Reshaping a nanobody against a Providencia fimbrial protein

The target is a fimbrial protein from Providencia, or possibly one domain of it: MTTKKILRIVLLSYFGLTINHAYSYDVLVNITGAVKASTCDLSSNQTKNINLGDIYLSSTGLGGSVGSTSPKADWSISLKCPSNIPVIFIPKGNSYSGQSSVLALDAVDGVATGVGIETEYSMDKNNWKALTLNVRNEIINSVKSEGDIHIFMRGYYKQINEKVTPGFANASMTIDIVYQ

The starting nanobody, numbered sequentially along its chain, is: QVQLQESGGGLVQAGGSLRLSCAASGGTSSLRNMAWFRQAPGKAREFAAGIRLGNGRTDYEDSVKGRFTISRDNAKNTMYLQMNSLKPEDTAVYYCAADSSSYNSVLDDEPLYDYWGKGTQVTVSS

Structure prediction before any mutation:
């Protein structure tokens, strides 16, 4: 949160009516401005609705072994940033115990079990890293030049238990973006 | 290197129709999605319609649904945009875009598109 501070200087003067009083003047100097932290502007939609599709359980994909994944869906987050600031994501959501990068599915009747959603990011679509929930993830150490930045994202279902049961498989995650 | 060439733009009266074409060449076997974006005067470029090349699924911006139809001819490596019931607010430069992202990519996410045409002007007179 950026804090704005306004400094005001108020001077008081008065004029005496006796001949032995000196003249004085009020000078009001208003100094205005702001001291702001450098941040990025979010230039993509604040809400992303991602459909991972219908996934059928099989012995060679989801439903096979722990660590199996569904096909991935891609999206991006776009920022307009000044240079020389870091960009950090804090993805907020419930994780499964022992699975700090796996977002838990919404707890509703008929929810699938034994799976969650893992999200990865990349700056170049070639080198992908998983986002760890509820902690700082350094996306960019320092923005090299002012301008548009595109952070590529992909999500997929991930099997976390030996047994997977079919059902609804929806979740939501909020990503806080911080610059320090 | 993938190259995209738009054609079929022009001047048309309100209520009329145009068909845009986007011919793709060079390394096209890696493409997964194609889309049309448009930029009206004084506005940011915006998604109009997109298609997944693997399964033919489409998506449309709300203001063009029911009036615009995106399609493809894989044998010719060409994508089309049939624009019917054109309105003056459809006046824009129309850009063809393509990417090689995964099968489940979000079609309206502009930064995902790696390849862009130079654009073709569509002008709809009242």
């Amino acid at each position: 949160m950026t804090t704005k501070k306004i400094l005001r200087i108020v001077l008081l003067s008065y004029f005496g009516l006796t001949i032995n009083h000196a003249y004085s003047y009020d000078v009001l100097v208003n100094i205005t401005g702001a001291v702001k932290a450098s941040t990025c502007d979010l230039s993509s939609n604040q809400t992303k609705n991602i459909n991972l599709g219908d996934i059928y359980l099989s012995s060679t994909g989801l439903g096979g072994s722990v660590g199996s994944t569904s096909p991935k869906a891609d999206w991006s987050i776009s920022l307009k940033c000044p240079s020389n600031i870091p960009v950090i994501f804090i993805p907020k959501g419930n994780s499964y115990s022992g699975q700090s990068s796996v977002l838990a599915l919404d707890a509703v009747d008929g929810v699938a079990t034994g799976v969650g959603i893992e999200t990865e990011y990349s700056m170049d679509k070639n080198n992908w890293k998983a986002l760890t929930l509820n902690v700082r993830n350094e996306i960019i150490n320092s923005v090299k030049s002012e301008g548009d930045i595109h952070i590529f994202m992909r999500g997929y279902y991930k099997q976390i238990n030996e047994k997977v049961t079919p059902g609804f498989a929806n979740a939501s995650m909020t990503i806080d973006i911080v610059y320090q | 290197q993938v190259q995209l060439q738009e054609s079929g733009g022009g001047l048309v009266q309100a209520g009329g129709s145009l068909r845009l074409s986007c011919a793709a060449s060079g390394g096209t076997s890696s493409l997964r999605n194609m889309a049309w974006f448009r930029q009206a005067p004084g506005k940011a470029r915006e998604f109009a319609a997109g298609i997944r090349l693997g399964n033919g699924r489409t998506d449309y911006e709300d203001s063009v649904k029911g009036r615009f139809t995106i399609s493809r001819d894989n044998a010719k490596n060409t994508m089309y945009l049939q624009m019917n019931s054109l309105k003056p607010e459809d006046t824009a430069v129309y850009y063809c875009a393509a990417d090689s992202s995964s099968y489940n990519s979000v079609l309206d996410d502009e930064p995902l598109y790696d390849y862009w045409g130079k654009g073709t002007q569509v002008t709809v007179s009242s």

All structures and binding outcomes here are computed predictions, and none is a laboratory measurement.

What happens with p.Ser102Tyr, p.Val106Thr and p.Asp109Leu, all in the nanobody's third binding loop, CDR3? Ser102 hydrogen-bonds to target Lys72 and Asp74, while Val106 pairs backbones with Asp74 and rests against target Trp75. Asp109 forms a salt bridge with target Lys48, touches Trp75 and hydrogen-bonds to Ser76. Predicted affinity decreases sharply, and the starting nanobody remains the working design. The candidate has no reliable placement, so the cause is uncertain, but leucine cannot reproduce aspartate's charge pairing.

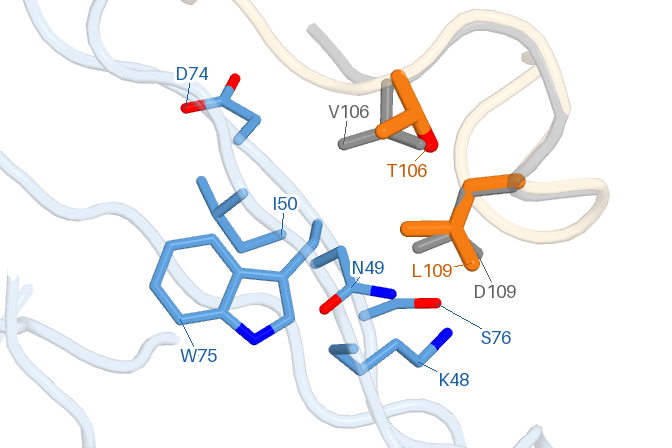
Replacements p.Asp109Leu and p.Val106Thr are overlaid on the earlier pose near target Lys48, Trp75 and Ser76, with old side chains gray, new ones orange and target residues blue. The close-ups each come from a single predicted structure, whose polar contacts are dashed; the description keeps to bonds found in a majority of the models.

How do p.Asn104Thr and p.Asp109Ser fare? Asn104 lies against target Ala73, and Asp109 links target Lys48 and Ser76. This candidate ranks far worse, with no dependable binding geometry. Serine can hydrogen-bond but is short and neutral, so losing the salt bridge is a plausible cause, although threonine may contribute.

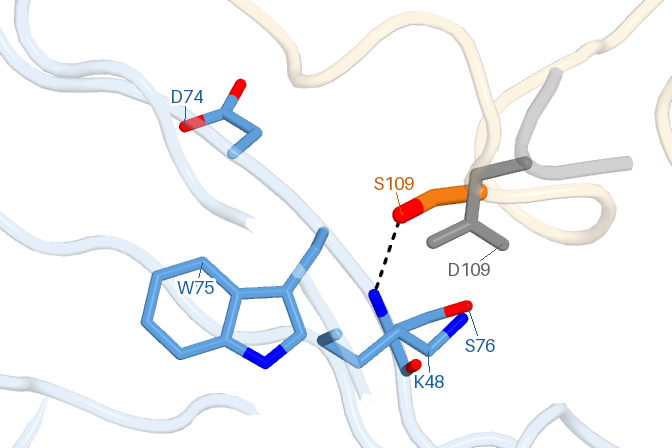
Replacement p.Asp109Ser appears with target Lys48, Trp75 and Ser76.

What about p.Ser102Asp with p.Asn104Gly? Ser102 bonds to target Lys72 and Asp74, and Asn104 touches Ala73 between them. The pair is predicted to weaken binding. Gly104 makes backbone hydrogen bonds with target Lys72 and Asp74, but Asp102 has no stable contact. In this version of the loop, the new bonds apparently do not repay those lost.

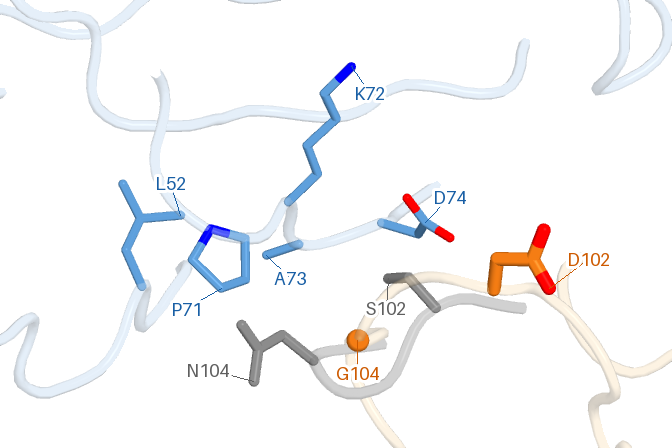
Replacements p.Asn104Gly and p.Ser102Asp are shown with target Lys72, Ala73 and Asp74.

What if p.Asn104Gly comes with p.Pro111Glu? Asn104 contacts target Ala73, while Pro111 sits against target His150. Predicted affinity decreases greatly, and the complex is too uncertain to read contacts from. Trading a rigid ring for a flexible, charged side chain may disturb the loop, especially with a glycine added too.

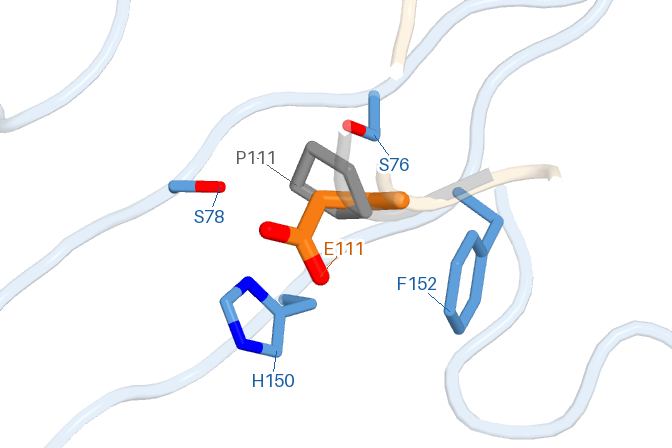
Replacement p.Pro111Glu is drawn with target Ser78, His150 and Phe152.

How does the nanobody respond to p.Asp109Ser and p.Leu112Asp? Asp109 pairs with target Lys48. Leu112 nestles against target Asp74, Trp75 and Phe152, and its backbone bonds to target Lys125. The candidate ranks much worse and cannot be placed reliably. It gives up the salt-bridging group and puts an acid where leucine met aromatic rings and another acid, both probably costly.

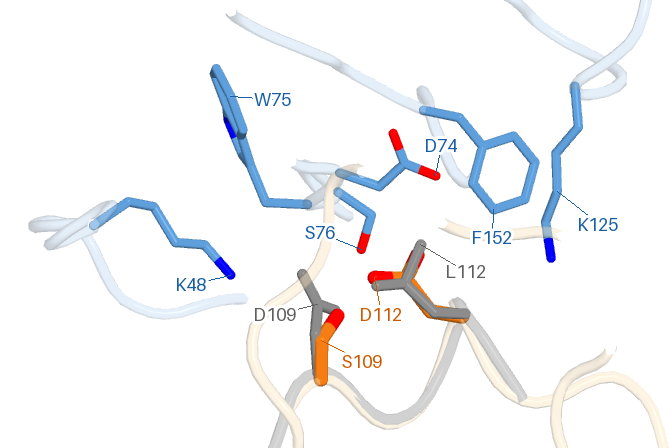
Replacements p.Leu112Asp and p.Asp109Ser are overlaid on the earlier pose near target Lys48, Trp75 and Phe152.

What do p.Asp109His and p.Leu112Val do at the same positions? Asp109 engages target Lys48 and Ser76, and Leu112 reaches target Trp75 and Phe152. The replacements are predicted to weaken binding greatly, leaving no trustworthy arrangement. Histidine lacks the negative charge and valine lacks leucine's reach, so either could be responsible.

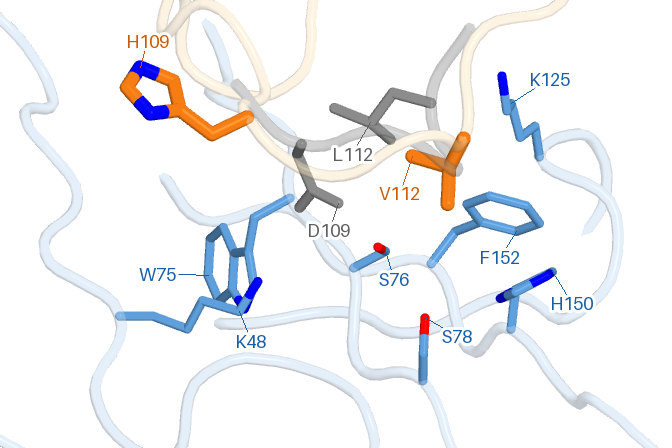
Replacements p.Leu112Val and p.Asp109His are superimposed on the earlier pose beside target Lys48, Ser76 and Phe152.

What follows from p.Leu112Arg and p.Asp114Asn? Leu112 meets the target's aromatic patch at Trp75 and Phe152, and Asp114 forms a salt bridge with target Lys125. Predicted affinity decreases steeply, and the binding mode is unresolved. Adding a positive charge while removing a negative one plausibly makes this segment a poor partner for that lysine.

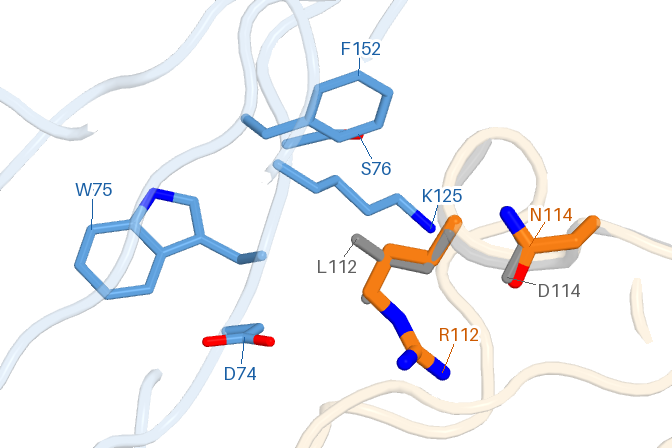
Replacements p.Leu112Arg and p.Asp114Asn are laid over the earlier pose with target Asp74, Lys125 and Phe152.

And p.Asn104Asp together with p.Leu112Arg? Asn104 touches target Ala73, while Leu112 covers the aromatic patch. This candidate also ranks far worse, without a credible placement. The shared arginine suggests that a long, charged side chain suits position 112 poorly, though it is not tested alone.

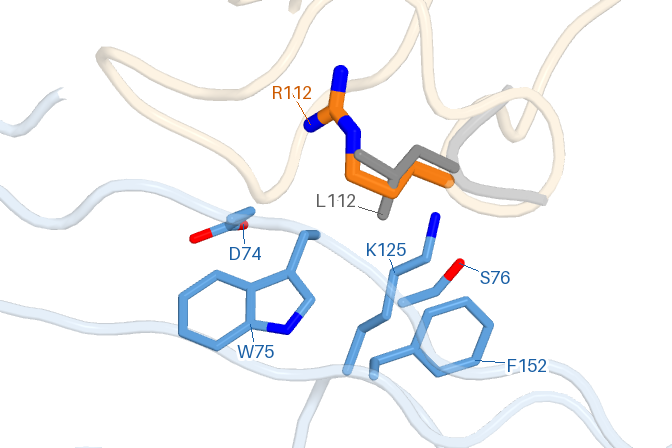
Replacement p.Leu112Arg is shown among target Asp74, Trp75, Lys125 and Phe152.

What comes of p.Ser101Ala, p.Ser105Ala and p.Val106Leu? Both serines graze target Asp74, and Ser101 also brushes target Lys125. Val106 touches target Trp75 and pairs backbones with Asp74. Predicted affinity increases, and this candidate becomes the working design. Leu106 keeps valine's contacts and also reaches target Ile50, while nanobody Asn104 gains a hydrogen bond to the backbone of target Asn51. The alanines only skim Asp74. Fuller hydrophobic packing is a likely explanation, but the three replacements share the credit.

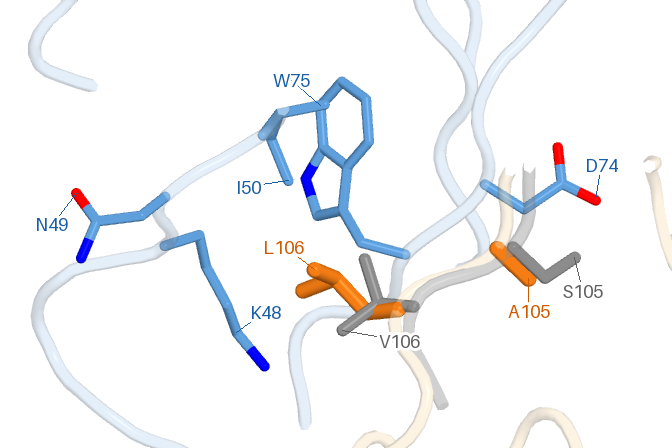
Replacements p.Val106Leu and p.Ser105Ala appear with target Ile50, Asp74 and Trp75.

How do the larger side chains of p.Tyr103Trp and p.Leu106Phe fare? Tyr103 just brushes target Lys72, and Leu106 lies against target Ile50 and Trp75 while bonding to Asp74. The candidate ranks worse. Trp103 remains peripheral, and Phe106 extends its contacts to target Lys48 and Asn49 but loses the backbone bond. The ring may push the loop out of alignment, so touching more of the target need not mean fitting it better.

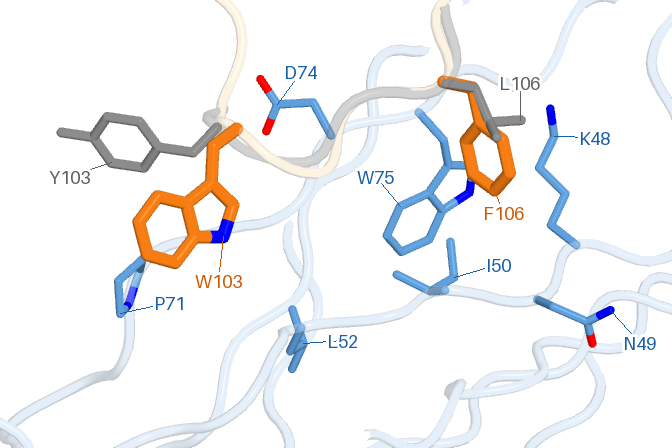
Replacements p.Leu106Phe and p.Tyr103Trp are shown near target Lys48, Ile50 and Trp75, with the old binder overlaid on the new pose.

What is the effect of p.Asn104Asp and p.Asp108Glu? Asn104 now bonds to target Asn51 and touches Ala73, whereas Asp108 has no consistent target partner. The pair is predicted to weaken binding. Asp104 stays against Ala73 and exchanges the Asn51 bond for backbone bonds with target Lys72 and Asp74. Shielding a new charge from water may be costly, but the contacts do not settle the cause.

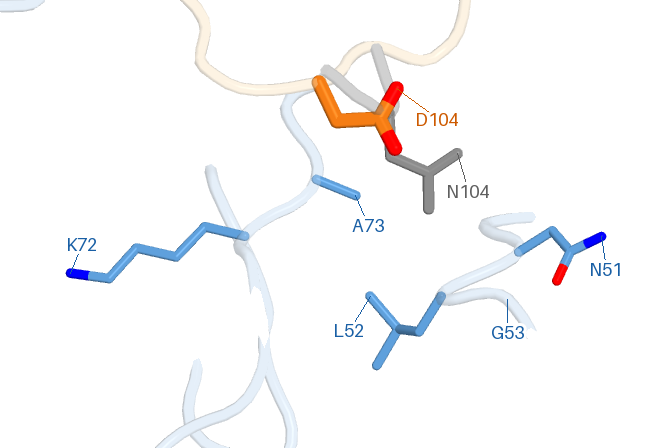
Replacement p.Asn104Asp is drawn with target Asn51, Lys72 and Ala73.

What happens when p.Ser102Asp accompanies p.Tyr103Pro? Ser102 hydrogen-bonds to target Lys72 and Asp74, and Tyr103 makes glancing contact with Lys72. This candidate ranks better and becomes the working design. Asp102 rests against both target residues and keeps a backbone bond to Asp74, despite their like charges. Pro103 hardly meets the target, and nanobody Asn104 loses its bond to target Asn51. These contacts do not explain the gain. Proline restricts the backbone and may hold a shape that accommodates Asp102, which had no stable contact in the earlier loop containing Gly104.

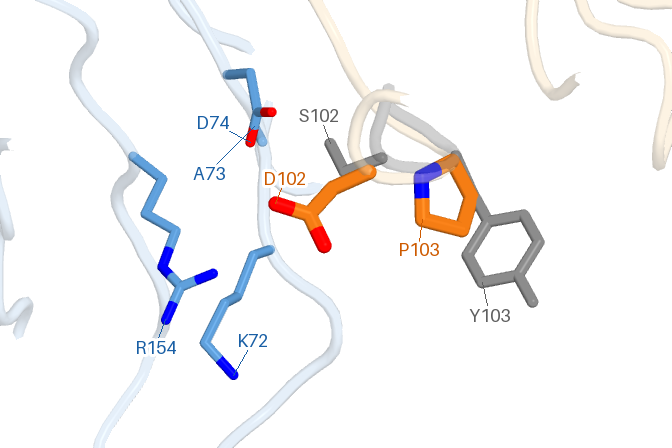
Replacements p.Ser102Asp and p.Tyr103Pro appear beside target Lys72, Asp74 and Arg154.

Where do p.Ala101Lys, p.Leu112Ile and p.Asp114Asn lead? Ala101 now lies against target Asp74, Leu112 contacts the aromatic patch, and Asp114 pairs with target Lys125. Predicted affinity decreases sharply, with no reliable complex to inspect. The more positive loop may repel that lysine, and isoleucine's branching near the backbone may fit less well.

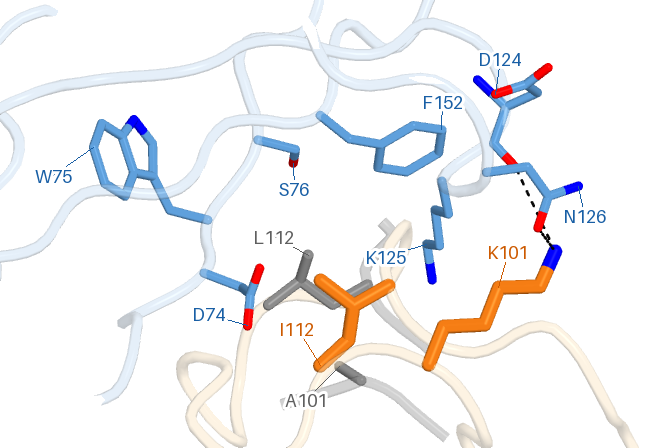
Replacements p.Leu112Ile and p.Ala101Lys are shown with target Asp74, Lys125 and Phe152.

What about p.Asp102Trp and p.Ala105Arg? Both old residues touch target Asp74, and Asp102 also bonds to it and contacts target Lys72. The candidate ranks far worse. Trp102 lies against target Asp74, Lys125 and Trp128, while Arg105 touches Asp74 without a salt bridge. Nanobody Asn104 gains hydrogen bonds, but positions 102 and 112 lose their backbone bonds and Ala101 loses its packing. The added bulk seems to displace the loop, outweighing any relief from separating two acids.

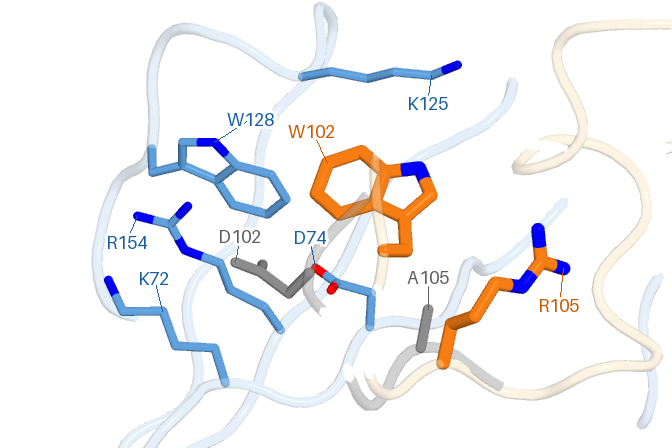
Replacements p.Asp102Trp and p.Ala105Arg are drawn with target Asp74, Lys125 and Trp128.

How do p.Ala105Ile and p.Leu112Val compare with the working design? Ala105 touches target Asp74, and Leu112 spans target Asp74, Trp75 and Phe152. Predicted affinity decreases. Ile105 still meets Asp74, but Val112 retains only Trp75 and the backbone bond to target Lys125. Nanobody Ala101 also loses its packing, and Asp102 its backbone bond. Valine is probably too short, although isoleucine may also crowd its neighbors.

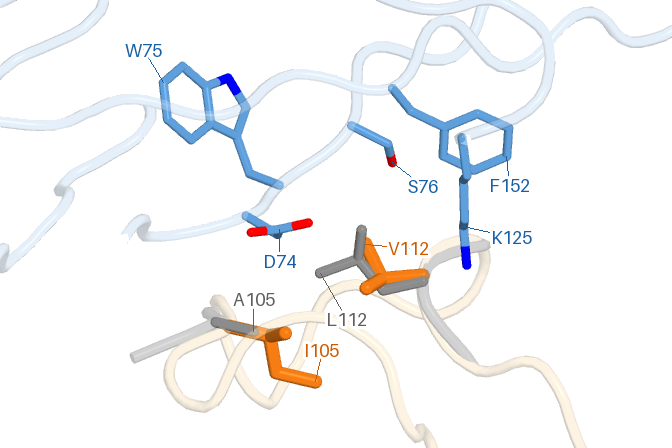
Replacements p.Leu112Val and p.Ala105Ile appear near target Asp74, Trp75 and Phe152, with the old binder overlaid on the new pose.

What results from p.Arg52Ala and p.Asn104Gly? Arg52, in the nanobody's CDR2 loop, has no persistent target contact, and Asn104 rests on target Ala73. The pair is predicted to strengthen binding and joins the working design. Ala52 has no stable contact either, and Gly104 only skims target Lys72, Ala73 and Asp74, so the contacts leave the gain unexplained. Glycine appeared earlier in candidates that ranked worse. It may suit the turn now that Pro103 precedes it, or removing the arginine may help indirectly.

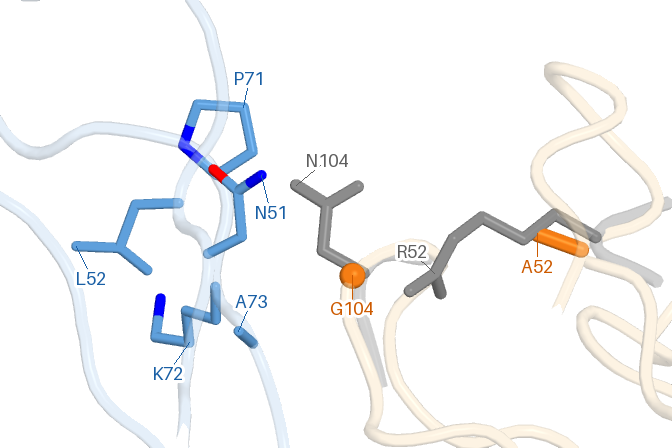
Replacements p.Asn104Gly and p.Arg52Ala are shown with target Asn51, Lys72 and Ala73.

This working design is the best overall and ranks far better than the start, with a confidently predicted interface. It carries p.Arg52Ala, p.Ser101Ala, p.Ser102Asp, p.Tyr103Pro, p.Asn104Gly, p.Ser105Ala and p.Val106Leu.

Its sequence is: QVQLQESGGGLVQAGGSLRLSCAASGGTSSLRNMAWFRQAPGKAREFAAGIALGNGRTDYEDSVKGRFTISRDNAKNTMYLQMNSLKPEDTAVYYCAADSADPGALLDDEPLYDYWGKGTQVTVSS

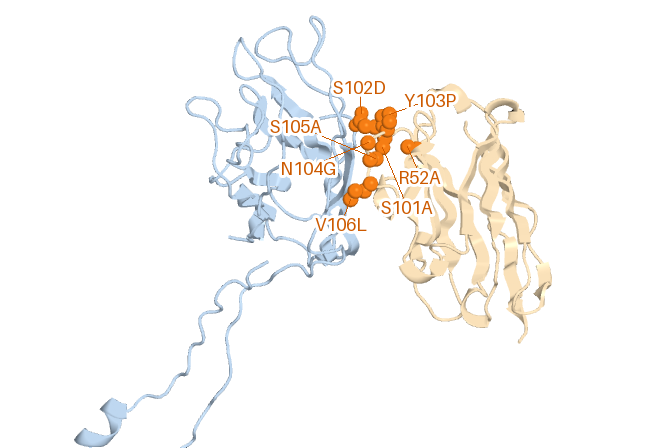
The whole final complex shows the target in pale blue and the nanobody in pale orange, with side chains that differ from the start as orange spheres.

Against this target, the predictions favor a CDR3 loop that follows the target strand from Ala73 to Ser76, with backbone bonds from nanobody positions 102 and 106 to target Asp74. They favor aspartates at 109 and 114 to pair with target Lys48 and Lys125, and proline at 111 against target His150. Leucine is the preferred hydrophobic side chain both at 106, against target Ile50 and Trp75, and at 112, against target Asp74 and Trp75.

The predictions also favor compact residues from nanobody positions 101 to 105, with alanines flanking Asp102, Pro103 and Gly104, alongside alanine at 52. They disfavor removing the acids at 109 or 114, charging or shortening position 112, and adding large side chains at 102, 105 or 106. Because every candidate combines replacements, these preferences are best read as properties of the loop as a whole.